Our starting design is a nanobody of 114 residues, modelled against a bacterial plasmid stabilization protein. It lays its first binding loop, CDR1, along the target's strands and sets CDR2 against the neighbouring helices.

The target sequence is: MKKEEYKILLLPSGQRDLDDITDKKLLLRLKESMLSLKSDTRPHGCIKLLDKEGGHRIRVGDYRYCYRIDDTSREVFIYRVKHRKDVYR

The starting nanobody is: QVQLVESGGGLVQVGGSLRLSCVVSGSTVSAYSMGWYRQAPGKRREMVADIFGGTLTSYAGSVKGRFTISRDNAKKTSYLQMNNVKPEDTGVYYCRLDSSSDYWGQGTQVTVSS

This is the structural model for those sequences.
């Protein structure tokens, strides 16, 4: 039986943040972490964000990415990918 | 509604070059990955190339070193540069968005002739 998975999308802001990253090992880790959200949108270690409905944050090395979950459409929207020192910029 | 339109296919001589384009249109968010697939007559559709973010690329072994995938986010376009083409590269080339739904273009024919 096919398991229903979430679709993973980038908002323009998340895409711009990813475009700035050139470290291939980091990008591979980010890709694997983001794709794993298809089957588990709230993995161990994710942090719920209070300032955005359905918002969560995941750590990948020294980077963080933020995403929003829409359970109605079964979509995850990645809107921020920043180094931990730059997360407020 | 998301639409993917391939262009740039055609006849190319062995050893030649061809550049395919895929334009994404419709009301949508950016895809984290864009990919190219191909299908020769009587064979299954196979992955050719994929790009995640701006720089993380992967290729099928049969095209590595000869084909290059890239993307232009401002134009919502993916490109497949095909260099040093071989007869086995003949087929219909499809672009795909991996991040949203299972979206495919209608395909563009590439024919490699000697």
């Amino acid at each position: 039986m096919k398991k229903e998975e979430y679709k993973i999308l980038l908002l323009p802001s998340g895409q711009r943040d990813l475009d700035d990253i050139t470290d291939k090992k980091l990008l591979l880790r980010l890709k694997e972490s983001m794709l794993s959200l298809k089957s588990d949108t709230r993995p161990h270690g994710c942090i719920k964000l209070l300032d955005k409905e359905g918002g969560h944050r995941i750590r990948v090395g020294d980077y963080r990415y933020c995403y929003r979950i829409d359970d109605t459409s079964r979509e995850v929207f990645i809107y921020r990918v920043k180094h931990r020192k730059d997360v407020y910029r | 509604q998301v639409q993917l339109v391939e262009s740039g296919g055609g006849l190319v001589q062995v050893g030649g070059s061809l550049r395919l384009s895929c334009v994404v249109s419709g009301s949508t968010v950016s895809a984290y990955s864009m990919g190219w697939y191909r299908q020769a007559p009587g064979k299954r559709r196979e992955m050719v190339a994929d790009i995640f973010g701006g720089t993380l690329t992967s290729y099928a072994g049969s095209v590595k070193g000869r084909f290059t995938i890239s993307r232009d986010n401002a134009k919502k376009t993916s490109y497949l540069q095909m260099n040093n083409v071989k007869p086995e590269d003949t087929g219909v080339y499809y672009c795909r968005l991996d991040s949203s739904s299972d979206y495919w273009g209608q395909g563009t024919q590439v024919t490699v002739s000697s």

Residues are numbered sequentially along each chain, without an antibody numbering scheme. Every structure and every effect we discuss is computed, and none has been measured.

In CDR1, Val29 rests on the target's Leu9, Leu11 and Phe77, Ser30 makes a backbone-to-backbone hydrogen bond with target Leu10, and Tyr32 lies against target Ile8, Leu10 and Leu35. In CDR2, Asp50 forms a salt bridge with the target's Lys31, while Phe52 meets its Leu18, Lys31 and Met34. The backbone of Gly54 hydrogen-bonds to target Asp19, and Leu56 covers target Leu27 and Leu28. Framework Asn73 reaches the target's Gln15 and Asp19, and Ser101 in CDR3 touches its Lys7. This design is our initial parent sequence, and a mutant replaces it only by outperforming it.

We begin with F52S, and predicted affinity falls. The phenylalanine lies among the target's Leu18, Met34 and the long stem of Lys31, whereas the serine mutant cannot be placed reliably on the target. A small polar side chain presumably leaves that greasy surface uncovered.

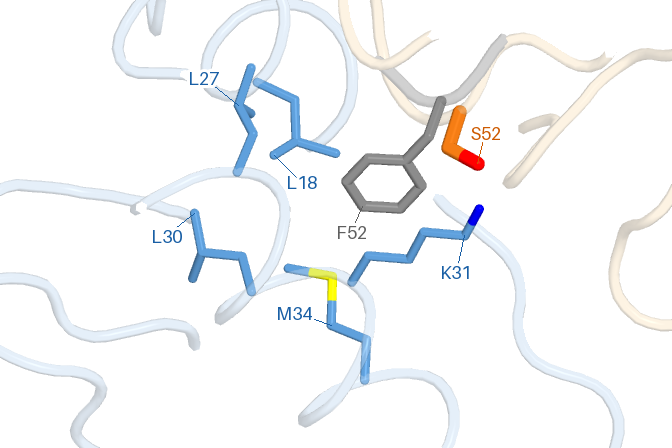
F52S, overlaid on the parent's pose near target Leu18, Lys31 and Met34, with the old side chain gray, the new one orange and target residues blue. These views use one predicted model apiece and draw its polar contacts as dashes; the text counts only contacts that most of the models share.

Next door, G53V also lowers predicted affinity. Gly53 only grazes the target's Gln15, Leu18 and Asp19, and with valine the pose becomes uncertain. There may be no room for a branched side chain, or the loop may need glycine's flexibility.

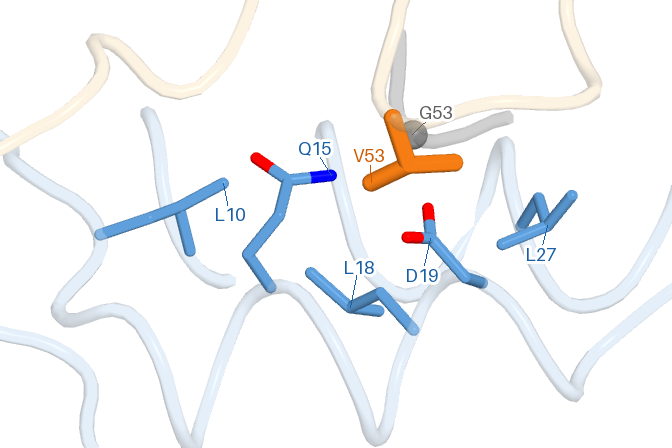
G53V beside target Gln15, Leu18 and Asp19.

With G54K, predicted affinity rises. Glycine's backbone hydrogen bond to target Asp19 gives way to a lysine lying against that residue. The opposite charges might help, but no salt bridge appears, so the benefit may simply be added contact surface. Elsewhere, the binder's Ser99 gains contact with target Ile8, and its Val29 loses target Leu11. Lys54 joins the parent sequence.

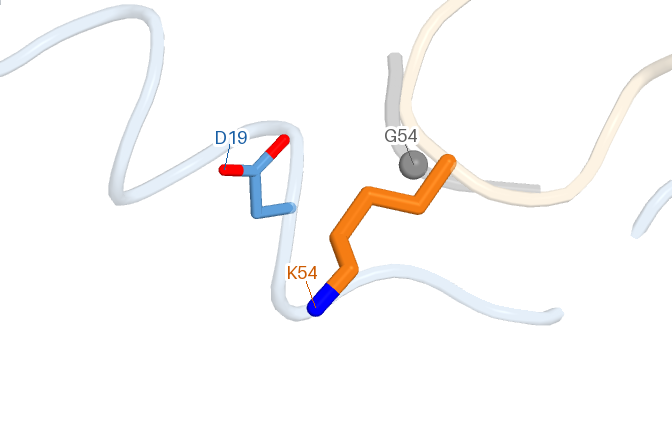
G54K beside target Asp19.

Now take L56F, for which predicted affinity falls. Leucine sits against the target's Leu27, Leu28 and Lys31. Phenylalanine keeps these and reaches Lys24 too, while the binder's Ser99 loses target Ile8. Touching more of the target is no guarantee of a better fit, and the flat ring may suit this helix less well than leucine does.

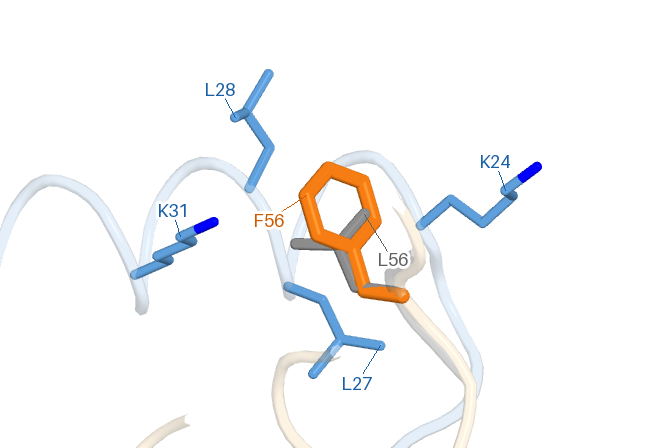
L56F among target Lys24, Leu27, Leu28 and Lys31.

Over in CDR1, Y32L raises predicted affinity. In the current parent, the tyrosine leans only on target Ile8. Leucine nestles against Ile8, Leu10, Met34 and Leu35, a hydrophobic patch where the target's strand meets its helix. The smaller, wholly nonpolar side chain probably settles in more easily, and we carry it forward.

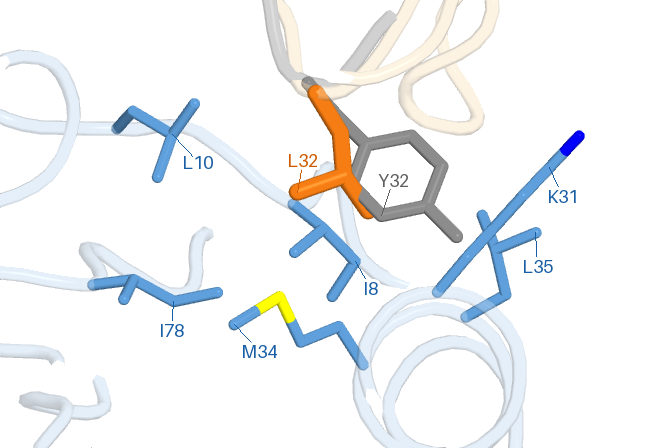
Y32L with target Ile8, Leu10, Met34 and Leu35.

V29I leaves predicted affinity essentially unchanged. Isoleucine meets the target's Leu9, Leu11 and Phe77, just as valine does in this parent. The extra carbon seems to find nothing new, so Val29 stays.

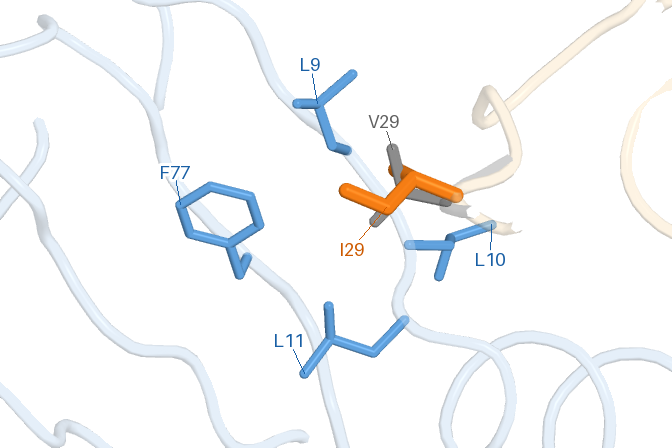
V29I against target Leu9, Leu11 and Phe77.

For the double mutant F52R+L56A, predicted affinity falls sharply. In the parent, Phe52 is now surrounded by the target's Leu18, Leu27, Leu30, Lys31 and Met34, with the binder's Leu56 alongside. The mutant has no dependable pose. Putting a charge in that hollow and trimming the leucine could each do harm, and we cannot separate the two.

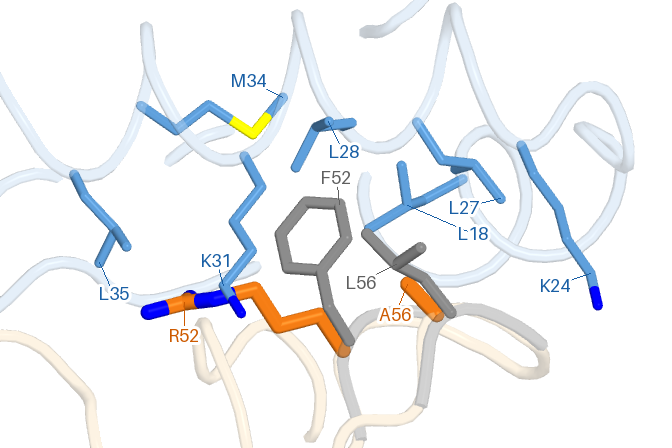
F52R+L56A, overlaid on the parent's pose near target Leu18, Leu27, Leu28, Lys31 and Met34.

D50Y+F52L likewise brings a large drop in predicted affinity. Tyrosine cannot make Asp50's salt bridge to target Lys31, and leucine offers less surface than the ring it replaces. Either might matter, but the mutant's placement is too doubtful to tell us which contacts survive.

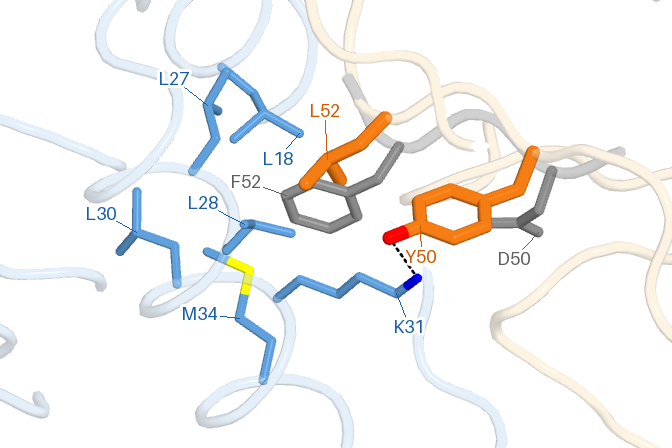
D50Y+F52L near target Leu18, Leu27, Lys31 and Met34.

When we try S30T+L56F, predicted affinity falls. Threonine keeps serine's backbone bond to target Leu10 and its hydrogen bond to Gln15, and presses more closely on Gln15. Phe56 picks up target Lys24 but loses Lys31. Since L56F is already unfavorable alone, it is the likelier cause.

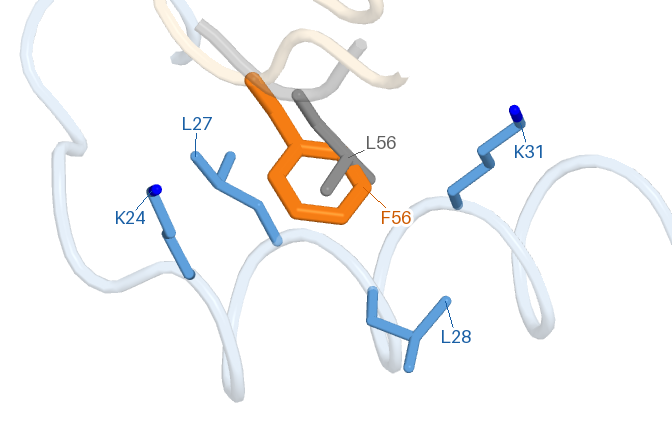
The L56F mutation of this pair, with target Lys24, Leu27, Leu28 and Lys31.

In CDR3, S99D makes no appreciable difference to predicted affinity. Serine skims the target's Lys7, Ile8 and Leu9, and aspartate only brushes its Lys38. A nearby opposite charge apparently earns little without a close pairing, and the parent sequence stands.

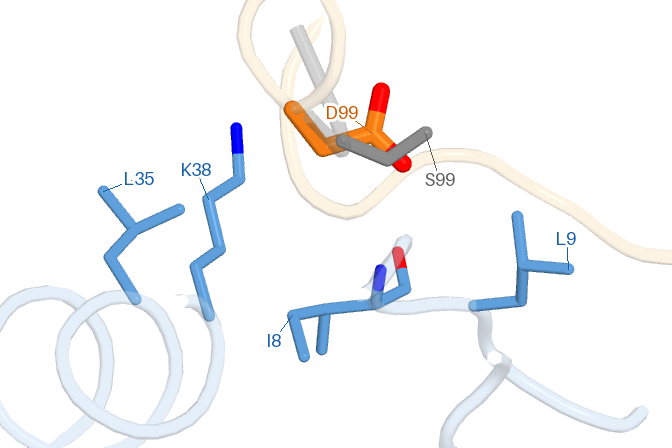
S99D near target Ile8, Leu9 and Lys38.

Then comes V29T+S30F, and predicted affinity rises. Thr29 holds on to target Phe77 but lets go of Leu9 and Leu11. Phe30 preserves the backbone bond to target Leu10 and trades serine's hydrogen bond with Gln15 for a ring lying across Pro12 and Gln15. Aromatic rings often stack well on proline, which is a plausible explanation, although neither mutation is tested alone. Both enter the parent sequence.

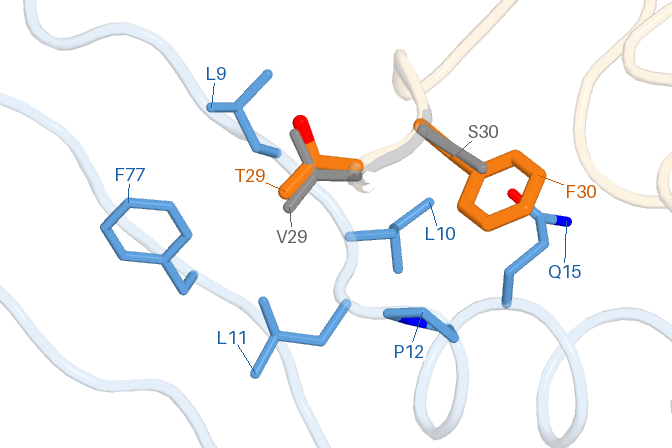
V29T+S30F with target Leu9, Leu10, Pro12, Gln15 and Phe77.

Predicted affinity falls steeply with F52N+D98E. Asparagine puts a small polar group in place of the ring, and glutamate lengthens the binder's Asp98, which in the parent forms a salt bridge with target Lys38. No trustworthy pose emerges. The earlier serine result makes position 52 a suspect, but the glutamate may contribute.

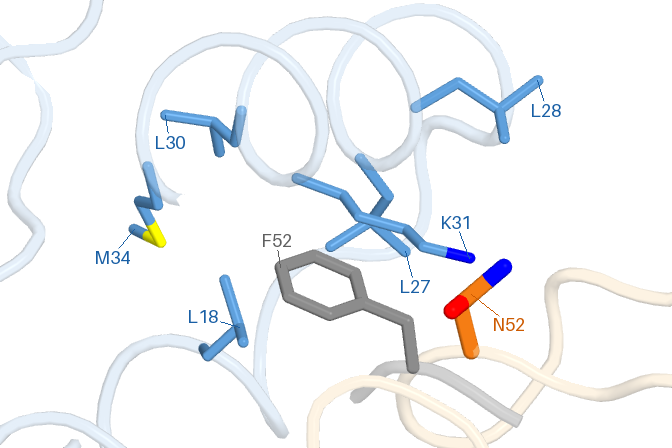
The F52N mutation of this pair, near target Leu18, Leu27, Lys31 and Met34.

We return to L56F alone, on the updated parent, and this time the fall in predicted affinity is large. The ring again gains target Lys24 and gives up Lys31, while staying on Leu27 and Leu28. These contacts do not explain the size of the loss, but its direction is consistent across parents.

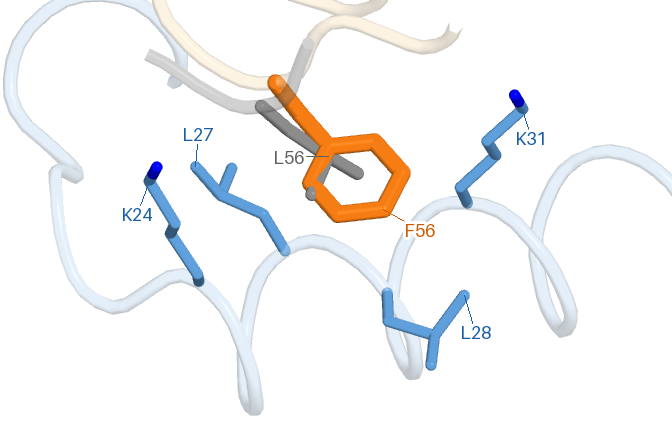
L56F on this parent, with target Lys24, Leu27, Leu28 and Lys31.

F52V sends predicted affinity far down. Valine retains target Lys31 but loses Leu18, Leu27, Leu30 and Met34. The binder's Leu32 also shifts its contacts, gaining target Lys31 and losing Ile8. Being hydrophobic seems insufficient here, since the side chain must also reach across the hollow.

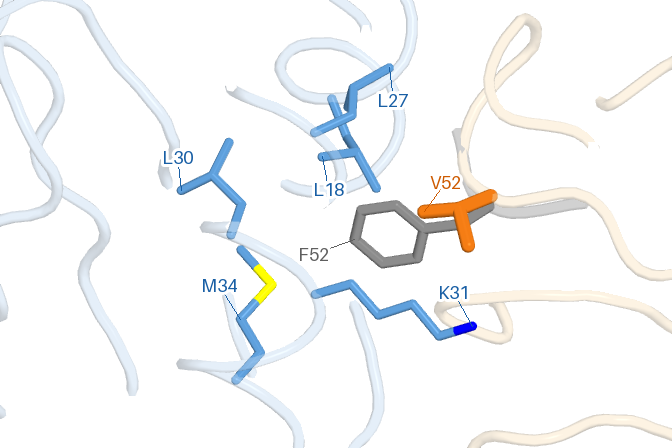
F52V among target Leu18, Leu27, Leu30, Lys31 and Met34.

With K54S+D98Y, predicted affinity again falls a long way. Ser54 hydrogen-bonds to target Asp19 where lysine lay against it. Tyr98 forfeits the salt bridge to target Lys38 and scarcely reaches Leu35. The new hydrogen bond evidently does not compensate, though we cannot apportion the loss between the mutations.

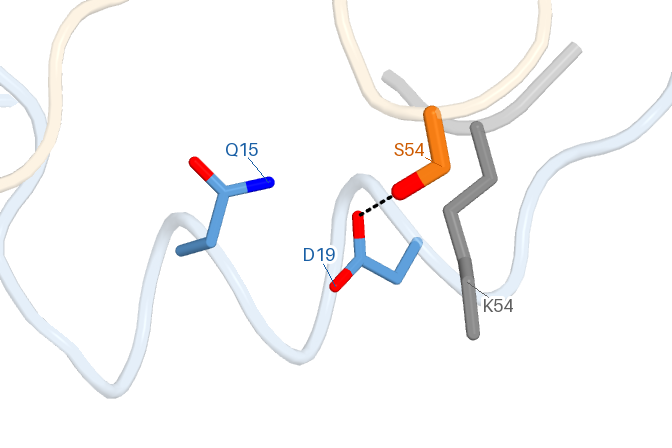
The K54S mutation of this pair, beside target Gln15 and Asp19.

F52E+L56R produces a large fall in predicted affinity. Both original side chains cover a leucine-rich stretch of the target, both replacements are charged, and the complex can no longer be modelled with confidence. The cost of shielding charges from water is a likely reason, even with target Lys31 available as a partner for glutamate.

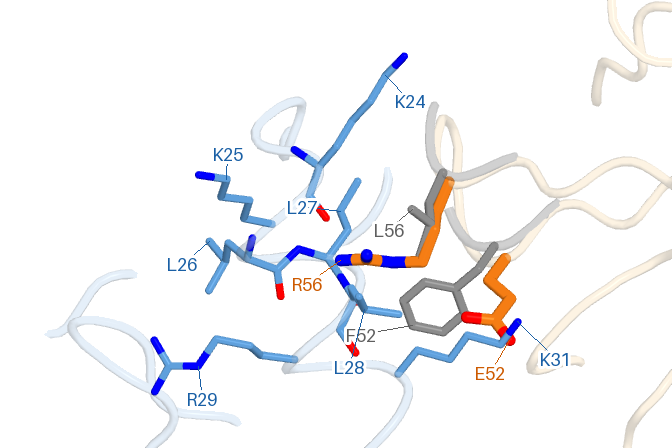
F52E+L56R, overlaid on the parent's pose near target Lys24, Leu27, Leu28 and Lys31.

For K54L+T55I, predicted affinity rises. Leucine rests against target Asp19 as lysine did, which suggests that a positive charge is dispensable there. Thr55 makes only glancing contact, whereas isoleucine settles onto the target's Thr22, Lys24 and Leu27. The binder's Ser100 also gains contact with target Lys38. Added nonpolar coverage may account for the gain, but the credit belongs to the pair, which we carry forward.

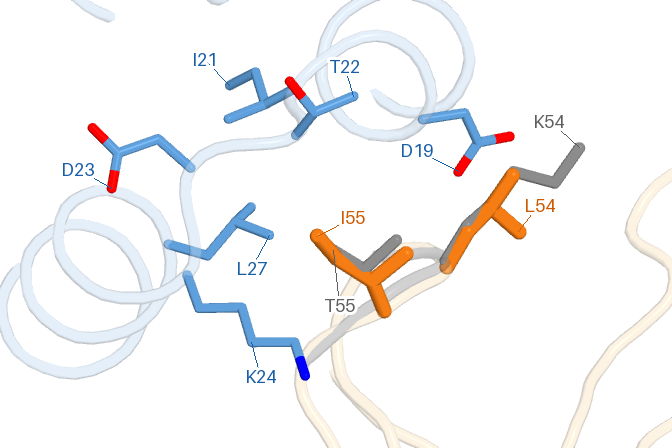
K54L+T55I with target Asp19, Thr22, Lys24 and Leu27.

On this parent, L56S lowers predicted affinity. Leucine spans target Leu27 and Leu28, and serine reaches only Leu27. Together with the phenylalanine results, this suggests that the site prefers a medium-sized aliphatic side chain.

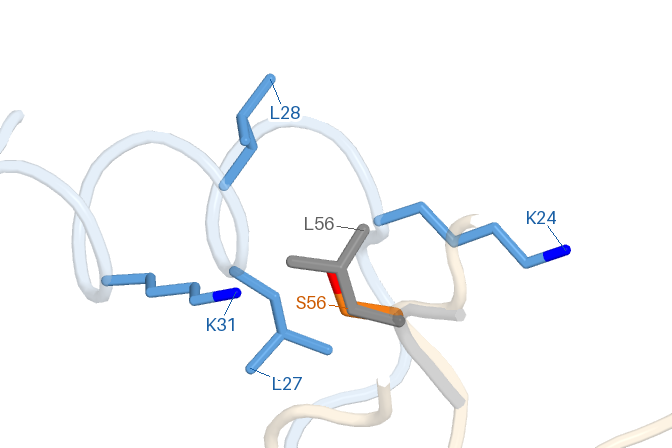
L56S near target Leu27 and Leu28.

With F52I, predicted affinity falls heavily. Like valine, isoleucine keeps only target Lys31, and the binder's Leu32 exchanges target Ile8 for Lys31. In CDR3, Asp98 loses its salt bridge and Ser100 its hydrogen bond, both to target Lys38. The ring may therefore help seat the whole nanobody as well as fill its own hollow.

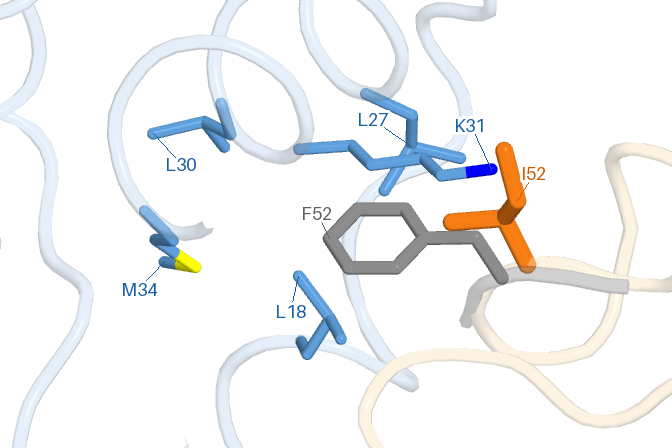
F52I among target Leu18, Leu27, Leu30, Lys31 and Met34.

The best design overall carries V29T+S30F+Y32L+G54L+T55I relative to the start. Its predicted affinity is far higher, and its interface is modelled with confidence.

Its sequence is: QVQLVESGGGLVQVGGSLRLSCVVSGSTTFALSMGWYRQAPGKRREMVADIFGLILTSYAGSVKGRFTISRDNAKKTSYLQMNNVKPEDTGVYYCRLDSSSDYWGQGTQVTVSS

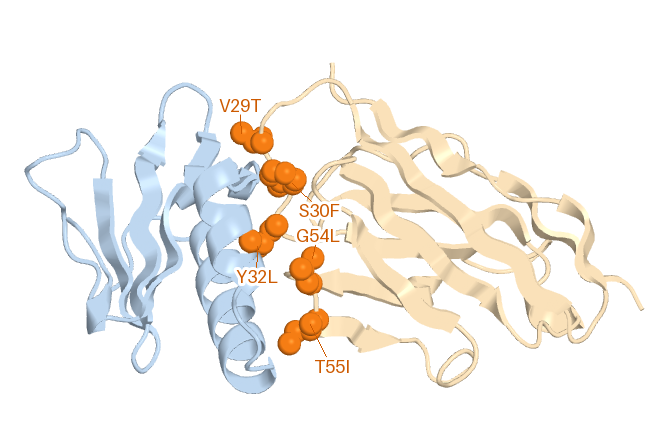
The whole final complex, with the target pale blue, the binder pale orange and side chains that differ from the start as orange spheres.

So what does this target want from a binder? Above all, the predictions favor phenylalanine at binder position 52, filling the hollow formed by target Leu18, Leu27, Leu30, Lys31 and Met34. Around it they favor aliphatic side chains: Leu32 on target Ile8, Met34 and Leu35, Leu56 on target Leu27 and Leu28, and the pair Leu54 and Ile55 running from target Asp19 to Leu27. Along the strand, they favor Thr29 and Phe30 together, with the backbone bond to target Leu10 intact and the ring over Pro12 and Gln15.

The best model also keeps its polar anchors: Asp50 paired with target Lys31, Asp98 and Ser100 with target Lys38, and Asn73 with target Asp19. None of these is changed in isolation, so their individual worth is less certain.

The predictions argue against smaller, polar or charged replacements for Phe52, against valine in place of Gly53, and against either a ring or a small polar group at position 56. What they favor is nonpolar side chains matched in size and shape to each patch, with acidic residues retained opposite the target's Lys31 and Lys38.